# Nanobody variants against a four-helix bundle copper-binding protein

The target is a four-helix bundle copper-binding protein from Streptomyces.

Target sequence: MLQTRELFDSLASRADHLDNQILAATADALSQCEQAVTACATGMLAEKEADELRVAINRDLDCADVASATRRVLTRGTDADHRLLTTQLEACTLACERSHELCSQHARHHEHCRLCSQATERAITACHKVLQALRP

Starting nanobody, numbered sequentially rather than by an antibody scheme: EVQLVESGGGLVKPGGSLRLSCAASGFAVSEYTMFWFRQAPGKEREFVSAIYRAGGTHYADSVKGRFTISRDNAKNSLYLQMNSLRAEDTAVYYCVTDRWLGDERISYWGQGTLVTVSS

Structure prediction before any mutation:
Amino acid sequence: MLQTRELFDSLASRADHLDNQILAATADALSQCEQAVTACATGMLAEKEADELRVAINRDLDCADVASATRRVLTRGTDADHRLLTTQLEACTLACERSHELCSQHARHHEHCRLCSQATERAITACHKVLQALRP
Amino acid sequence: EVQLVESGGGLVKPGGSLRLSCAASGFAVSEYTMFWFRQAPGKEREFVSAIYRAGGTHYADSVKGRFTISRDNAKNSLYLQMNSLRAEDTAVYYCVTDRWLGDERISYWGQGTLVTVSS
């Protein structure tokens, strides 16, 4: 099985000097988050009260898009000022938090919402760790 | 110019509460990510909490559920509500923000306010 750490170790040194273990863990958290929120949106669409869940479904879909884009930006690295990665990570935490808020409200009754709540929380934590490492 | 001034620190017994304030000038607290960091004697500075530009919040695991970060845009101030305080929370607490100056990200720190949690 391909390990995410091996992908980062195979690349030239990044200008941001971020630790490859932090990068790999964050890429994994974002990938898992994208999968969880996509599954959660699908699960909510199948509920009989799906019309009442439209906002939560939309937030999950937004989170999937932003998490996927953030993972790609993270993998490619950043230019010297780190501005793109920093800004993208901040947007990613917002999208994950908005999804987390609504999924956690439904977690007691829907397993896909419970898993989504956990995955979005882990993604927020991982993005924060990168943001802290990027601090001047 | 950018200025951050913390207040509200003091001596408190374990299990007690304090509310820290940070008065900001030279920028709007709503436009930047705001942080609380702390530094215990002999230790490195450590992340406590953040409030992002859009209002999302994040906490270190050691304080989650006990501390609450907030801001008041009208007063241009940042707050940290600290409940269920423990001896390990003893530290100087700093209000922090980062800004872009051209291609550089510059970190601005307040002077700090001391919190002592003692039996």
């Amino acid at each position: 099985m391909l390990q995410t750490r091996e992908l980062f170790d195979s690349l030239a040194s990044r200008a941001d000097h971020l630790d490859n273990q932090i990068l790999a863990a964050t890429a994994d958290a974002l990938s898992q988050c994208e999968q969880a929120v996509t599954a959660c949106a699908t699960g909510m669409l199948a509920e009989k009260e799906a019309d009442e869940l439209r906002v939560a479904i939309n937030r999950d879909l937004d989170c999937a898009d932003v998490a996927s884009a953030t993972r790609r930006v993270l993998t490619r690295g950043t230019d010297a000022d780190h501005r793109l990665l920093t800004t993208q990570l901040e947007a990613c935490t917002l999208a994950c938090e908005r999804s987390h808020e609504l999924c956690s409200q439904h977690a007691r009754h829907h397993e896909h919402c419970r898993l989504c709540s956990q995955a979005t929380e882990r993604a927020i934590t991982a993005c924060h760790k990168v943001l802290q490492a990027l601090r001047p | 110019e950018v200025q951050l001034v913390e207040s509200g620190g003091g001596l408190v017994k374990p299990g007690g509460s304090l509310r820290l304030s940070c008065a900001a000038s030279g920028f709007a607290v709503s436009e930047y990510t705001m942080f609380w960091f702390r530094q215990a004697p002999g230790k490195e500075r450590e992340f406590v909490s953040a409030i992002y530009r859009a209002g999302g919040t994040h906490y270190a695991d050691s304080v989650k559920g006990r501390f609450t970060i907030s801001r008041d845009n009208a007063k241009n101030s940042l707050y940290l509500q600290m409940n269920s305080l423990r001896a390990e929370d003893t530290a100087v607490y700093y209000c922090v923000t980062d800004r872009w100056l051209g291609d550089e990200r510059i970190s601005y720190w307040g002077q700090g306010t001391l919190v002592t949690v003692s039996s």

Every structure and outcome here is a computed prediction, and none comes from measurement.

## 1. S107Y

Problem: What happens when Ser107, in the binder's CDR3, becomes tyrosine?

Solution: Predicted binding is reduced. Ser107 hydrogen-bonds to target Arg135, whereas the tyrosine variant cannot be placed reliably on the target. The ring may be too large for this spot. The starting design remains the running best.

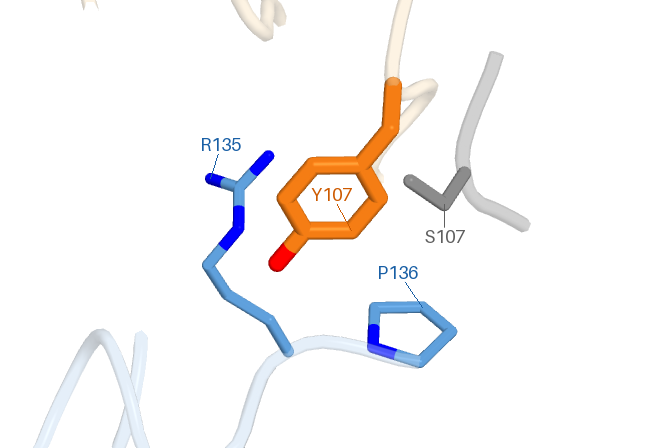
S107Y beside target Arg135 and Pro136, with the old side chain gray, the new one orange and target residues blue. Throughout, dashed lines are the polar contacts of just the one model drawn; the text follows the consensus of the predictions, so the two can differ.

## 2. A54F+G56T

Problem: How does the binder fare with phenylalanine for Ala54 and threonine for Gly56, both in CDR2?

Solution: The pair is predicted to improve binding and is carried forward. Ala54 rests against target Leu94, and Phe54 extends that contact to Glu90. Gly56 grazes target Glu97, while Thr56 grazes Leu94 too. Fuller coverage of the helix probably outweighs the lost backbone hydrogen bond between binder Thr57 and target Glu97, though neither mutation can be credited alone.

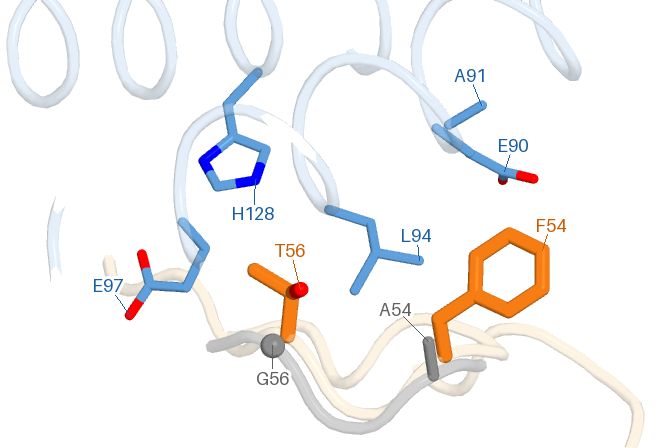
A54F+G56T with target Glu90, Ala91, Leu94, Glu97 and His128.

## 3. S107R

Problem: What does arginine do in place of the binder's Ser107?

Solution: It is expected to hurt badly. In the running best, serine lightly brushes target Arg135 and Pro136; with arginine, no dependable binding arrangement emerges. A long, positive side chain may both crowd this loop and repel Arg135.

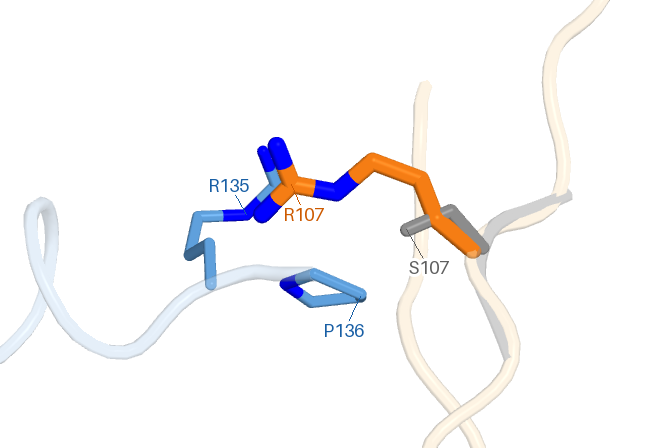
S107R laid onto the earlier design's pose, near target Arg135 and Pro136.

## 4. S107Y

Problem: How does tyrosine at binder position 107 fare now that CDR2 has changed?

Solution: Predicted binding is sharply reduced. Serine's light contact with target Arg135 and Pro136 gives way to an uncertain complex. Since neutral tyrosine and charged arginine both do poorly, size is the likelier shared cause.

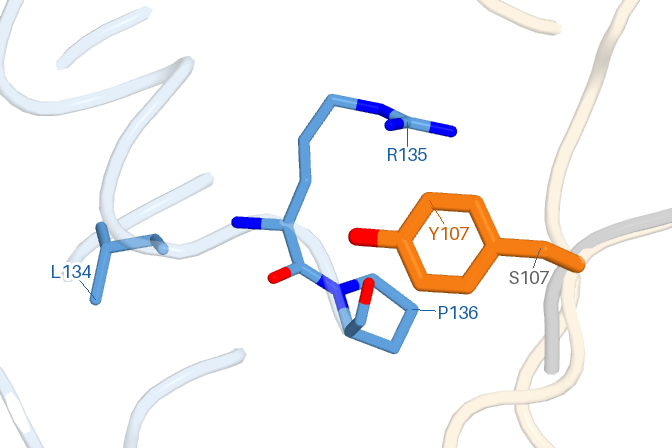
S107Y overlaid on the earlier design's pose, with target Leu134, Arg135 and Pro136.

## 5. Y32N

Problem: What follows from replacing Tyr32, in the binder's CDR1, with the smaller asparagine?

Solution: The mutation is predicted to be helpful and joins the running best. Neither residue makes lasting contact with the target, and binder Tyr52 stops packing against target His128. The contacts do not explain the gain.

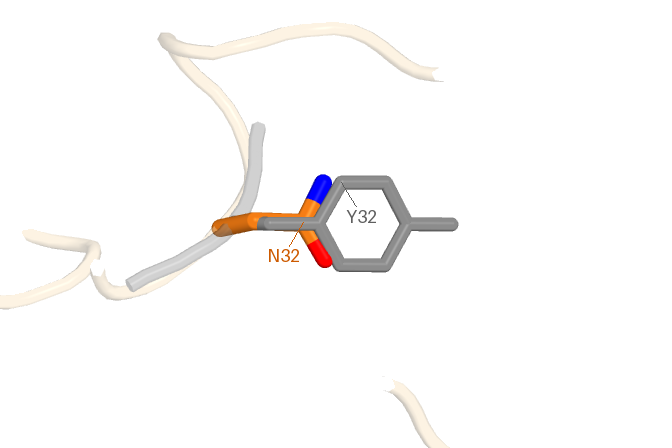
Y32N, with no target residue near enough to be drawn.

## 6. T33Y

Problem: What if the next CDR1 residue, Thr33, becomes tyrosine?

Solution: This is predicted to impair binding. Threonine hydrogen-bonds to target Glu90, and tyrosine both bonds to it and packs against it. The added contact gives no obvious reason for a loss, although the ring's bulk may be awkward here.

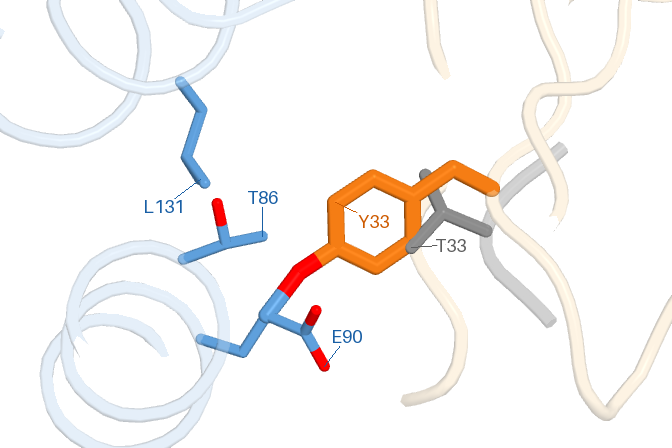
T33Y with target Thr86, Glu90 and Leu131.

## 7. R53E

Problem: What is the effect of turning Arg53, in the binder's CDR2, into glutamate?

Solution: The charge reversal is expected to hurt. Arg53 forms a salt bridge with target Glu90, while glutamate finds no stable partner. The likely cost is trading an attraction for a negative charge facing an acidic part of the helix.

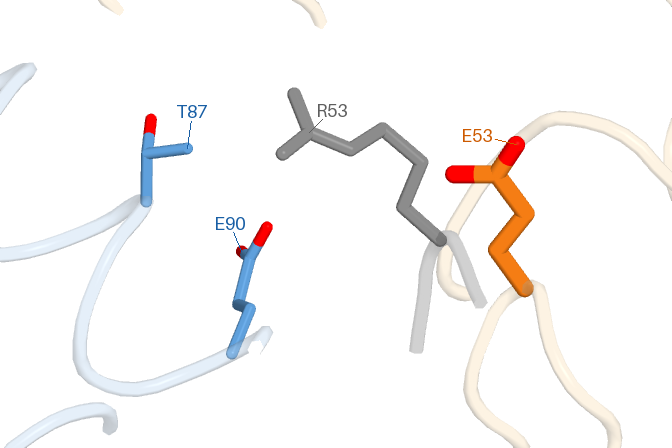
R53E near target Thr87 and Glu90.

## 8. H58S

Problem: How does the binder respond when His58 in CDR2 shrinks to serine?

Solution: Predicted binding is essentially unchanged, and the running best keeps histidine. Both side chains lie against target His128. Binder Phe47 loses its packing there, binder Tyr52 trades its hydrogen bond to His128 for packing, and binder Asp98 gains contact with target Pro136. These shifts may roughly cancel.

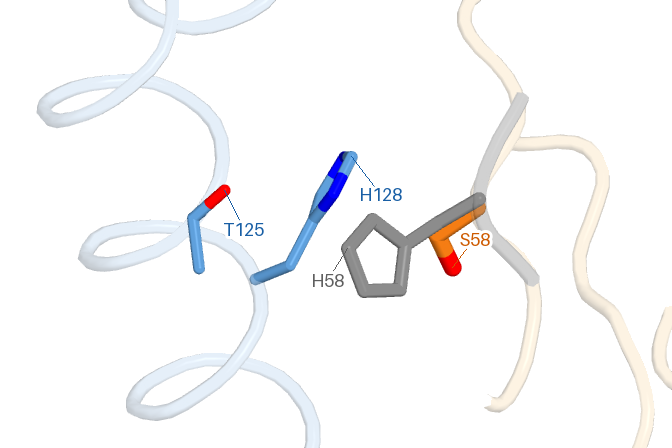
H58S with target Thr125 and His128.

## 9. D98W

Problem: What comes of putting tryptophan in place of Asp98 in the binder's CDR3?

Solution: It is predicted to be very harmful. Aspartate's salt bridge to target Arg135 is replaced by packing against Thr86, Leu134, Arg135 and Pro136. The binder shifts: its Phe47 packing and Tyr52 hydrogen bond at target His128 are lost, and its Asp103 approaches the like-charged target Asp81. Extra surface apparently cannot repay the lost charge pair and the displacement.

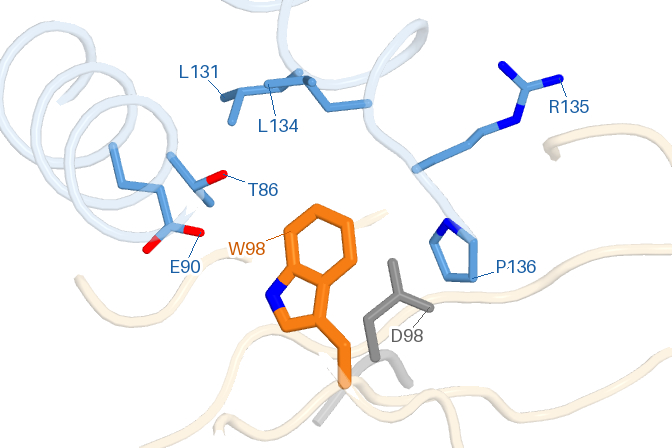
D98W among target Thr86, Leu134, Arg135 and Pro136.

## 10. T56V

Problem: What happens when the binder's Thr56 becomes the similarly shaped valine?

Solution: Predicted binding is improved, making this variant the running best. Valine gives up threonine's hydrogen bond to target Thr93 but still nestles against Thr93, Leu94 and Glu97. Binder His58 gains contact with target Thr125, and binder Asp98 with target Pro136. A methyl group may suit the patch around Leu94 better than a hydroxyl, which must shed water to be buried.

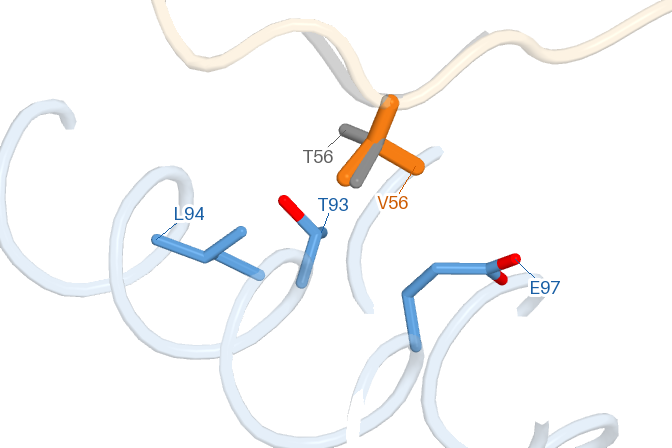
T56V with target Thr93, Leu94 and Glu97.

## 11. Y52D

Problem: How does aspartate compare with Tyr52 in the binder's CDR2?

Solution: It is predicted to impair binding severely. Tyr52 hydrogen-bonds to target His128 and leans on Leu131, whereas the variant has no trustworthy placement. Aspartate probably lacks both the reach for that bond and the nonpolar surface for the leucine.

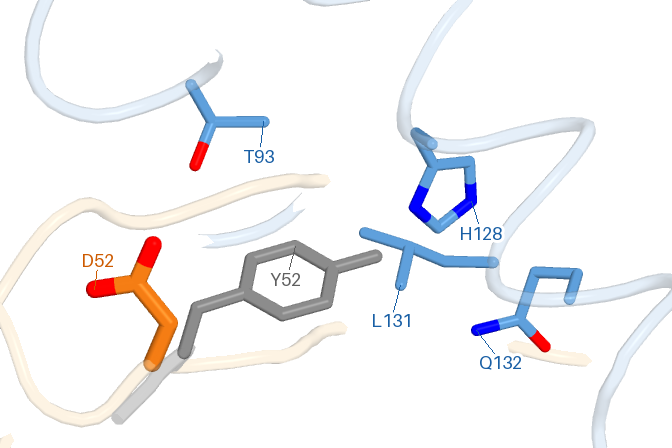
Y52D laid onto the earlier design's pose, with target Thr93, His128, Leu131 and Gln132.

## 12. F54I

Problem: What if the binder's Phe54 is exchanged for another hydrophobic residue, isoleucine?

Solution: Predicted binding is greatly reduced. Phenylalanine covers target Glu90, Ala91 and Leu94, but isoleucine sits against Glu97, His100 and Ile124 in a shifted complex. Binder Thr33 also loses its hydrogen bond to target Glu90. The flat ring seems to seat CDR2 in a way that a branched side chain cannot.

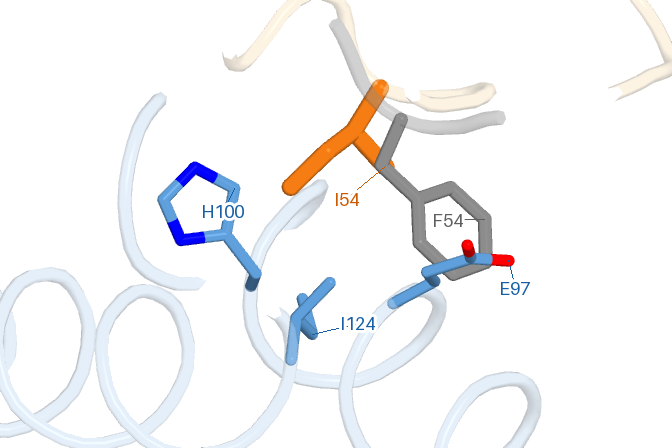
F54I with the old binder laid onto the new pose, near target Glu97, His100 and Ile124.

## 13. G102A

Problem: What does changing Gly102 to alanine do to the binder's CDR3?

Solution: The mutation is predicted to be harmless, with no clear gain, so glycine stays. Glycine makes a backbone hydrogen bond to target Arg83, which alanine only skims. That bond appears to contribute little.

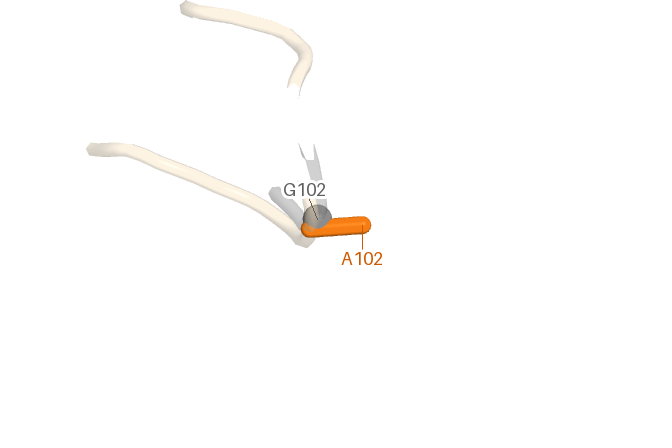
G102A, with no target residue close enough to appear.

## 14. D98P

Problem: How does the binder fare with proline in place of Asp98?

Solution: Proline is expected to hurt greatly. Asp98 pairs with target Arg135 and touches Pro136, while the variant settles into no convincing complex. Proline may distort CDR3, but like tryptophan it also removes the negative charge, which suggests that the salt bridge matters.

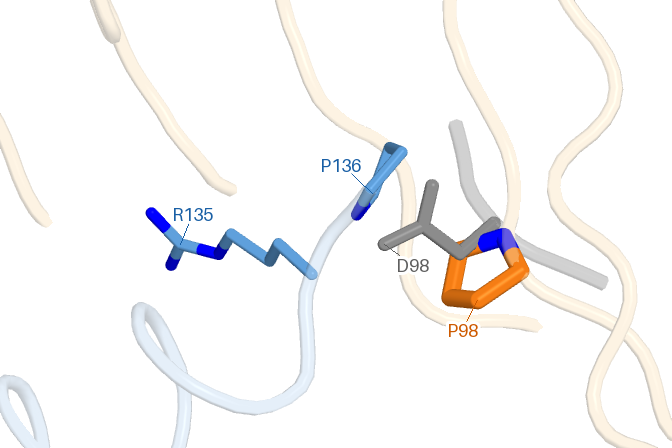
D98P beside target Arg135 and Pro136.

## 15. V56Y

Problem: What results when the binder's Val56 grows into tyrosine?

Solution: Predicted binding is reduced. Tyrosine keeps valine's contacts with target Thr93 and Glu97 but exchanges Leu94 for Ile124. Binder Thr33 loses its hydrogen bond to target Glu90, and binder Phe54 comes away from target Ala91. The larger side chain probably unsettles its neighbours.

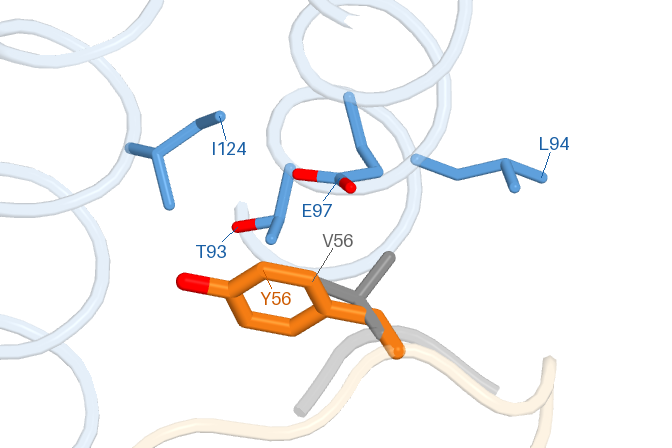
V56Y with target Thr93, Leu94, Glu97 and Ile124.

## 16. T33S

Problem: What is the effect of trimming the binder's Thr33 to serine?

Solution: This is expected to help, and the variant becomes the running best. Serine retains the hydrogen bond to target Glu90. Binder Tyr52 gains a hydrogen bond to target Gln132, binder Trp100 reaches target Thr86, and binder Asp98 moves its packing from target Pro136 to Arg135. Serine, threonine and tyrosine all bond to Glu90, so the smallest may simply let the surrounding loops settle best.

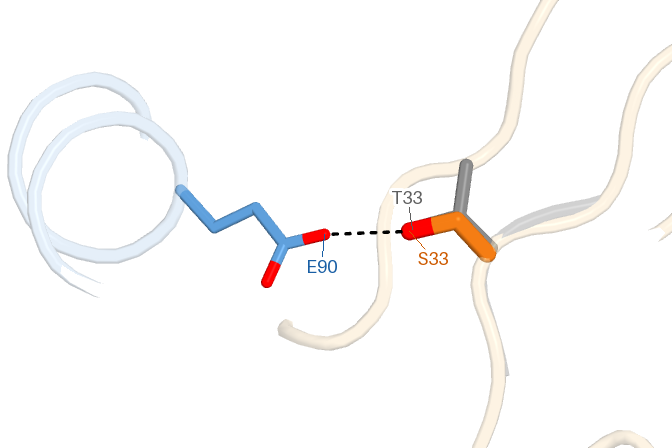
T33S next to target Glu90.

## 17. Y52K+I106L

Problem: What happens with lysine for Tyr52 in the binder's CDR2 and leucine for Ile106 in its CDR3?

Solution: Together they are predicted to be highly harmful. Tyr52 hydrogen-bonds to target His128 and Gln132 and rests on Leu131, while Ile106 only brushes target Pro136. The variant's position on the target is uncertain. Losing tyrosine is the likelier cause, given Y52D, but the two effects are not separated.

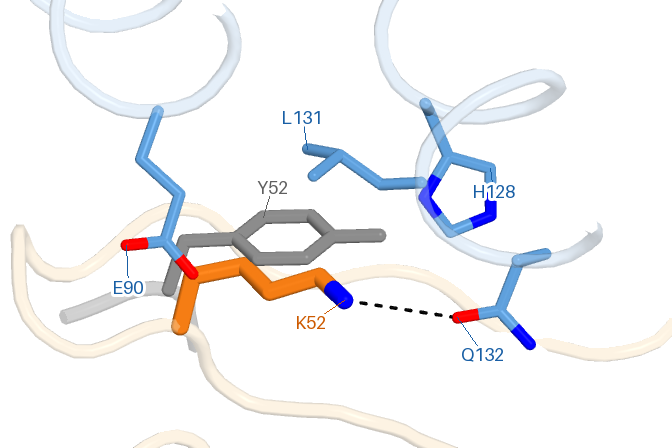
Y52K with target Glu90, His128, Leu131 and Gln132.

## 18. R53D

Problem: How does aspartate serve in place of the binder's Arg53?

Solution: It is predicted to impair binding. The salt bridge from position 53 to target Glu90 disappears, and aspartate makes no persistent contact. Binder Arg105 pairs with Glu90 instead, but the hydrogen bonds from binder Ser33 to Glu90 and binder Tyr52 to target Gln132 are lost. As with glutamate, a negative charge seems ill suited here.

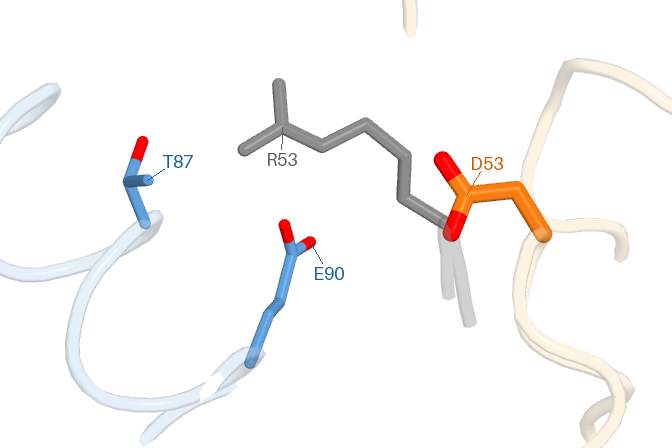
R53D near target Thr87 and Glu90.

## What this target wants from a binder

The overall best is variant 16, which carries Y32N+T33S+A54F+G56V relative to the start and has greatly improved predicted binding.

Its sequence: EVQLVESGGGLVKPGGSLRLSCAASGFAVSENSMFWFRQAPGKEREFVSAIYRFGVTHYADSVKGRFTISRDNAKNSLYLQMNSLRAEDTAVYYCVTDRWLGDERISYWGQGTLVTVSS

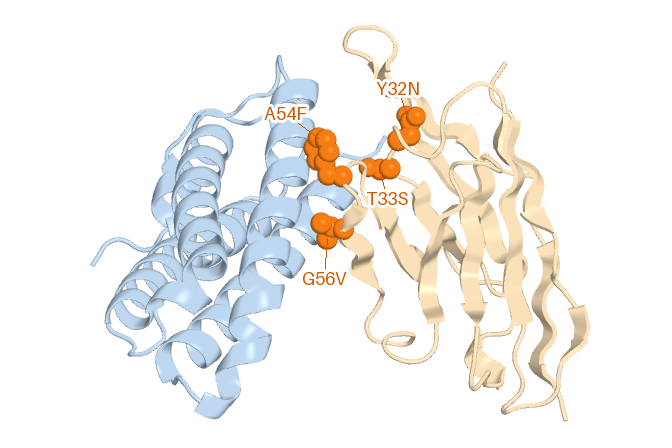
The whole final complex, with the target pale blue, the binder pale orange and the side chains that differ from the start as orange spheres.

Along the target helix from Glu90 to Glu97, the predictions favor polar partners for Glu90 beside well-fitted hydrophobic groups. On the binder, that means a small hydroxyl side chain at 33, arginine at 53, an aromatic ring at 54 and a compact nonpolar residue at 56. They also favor asparagine over tyrosine at 32, for reasons the contacts leave open.

Around target His128, Leu131 and Gln132, they favor binder Tyr52, which offers both a ring and a hydroxyl, supported by framework Phe47. Target Arg135 is best met by binder Asp98 and a small Ser107, with binder Phe35 and Phe37 packed against it. Binder Trp100 covers target His82, Arg83 and Thr86, though no variant tests it or these phenylalanines. The binder tolerates serine at 58 and alanine at 102.

The predictions disfavor acidic residues at binder position 53, charged replacements for Tyr52, isoleucine at 54, the loss of Asp98, and bulky side chains at 33, 56 or 107.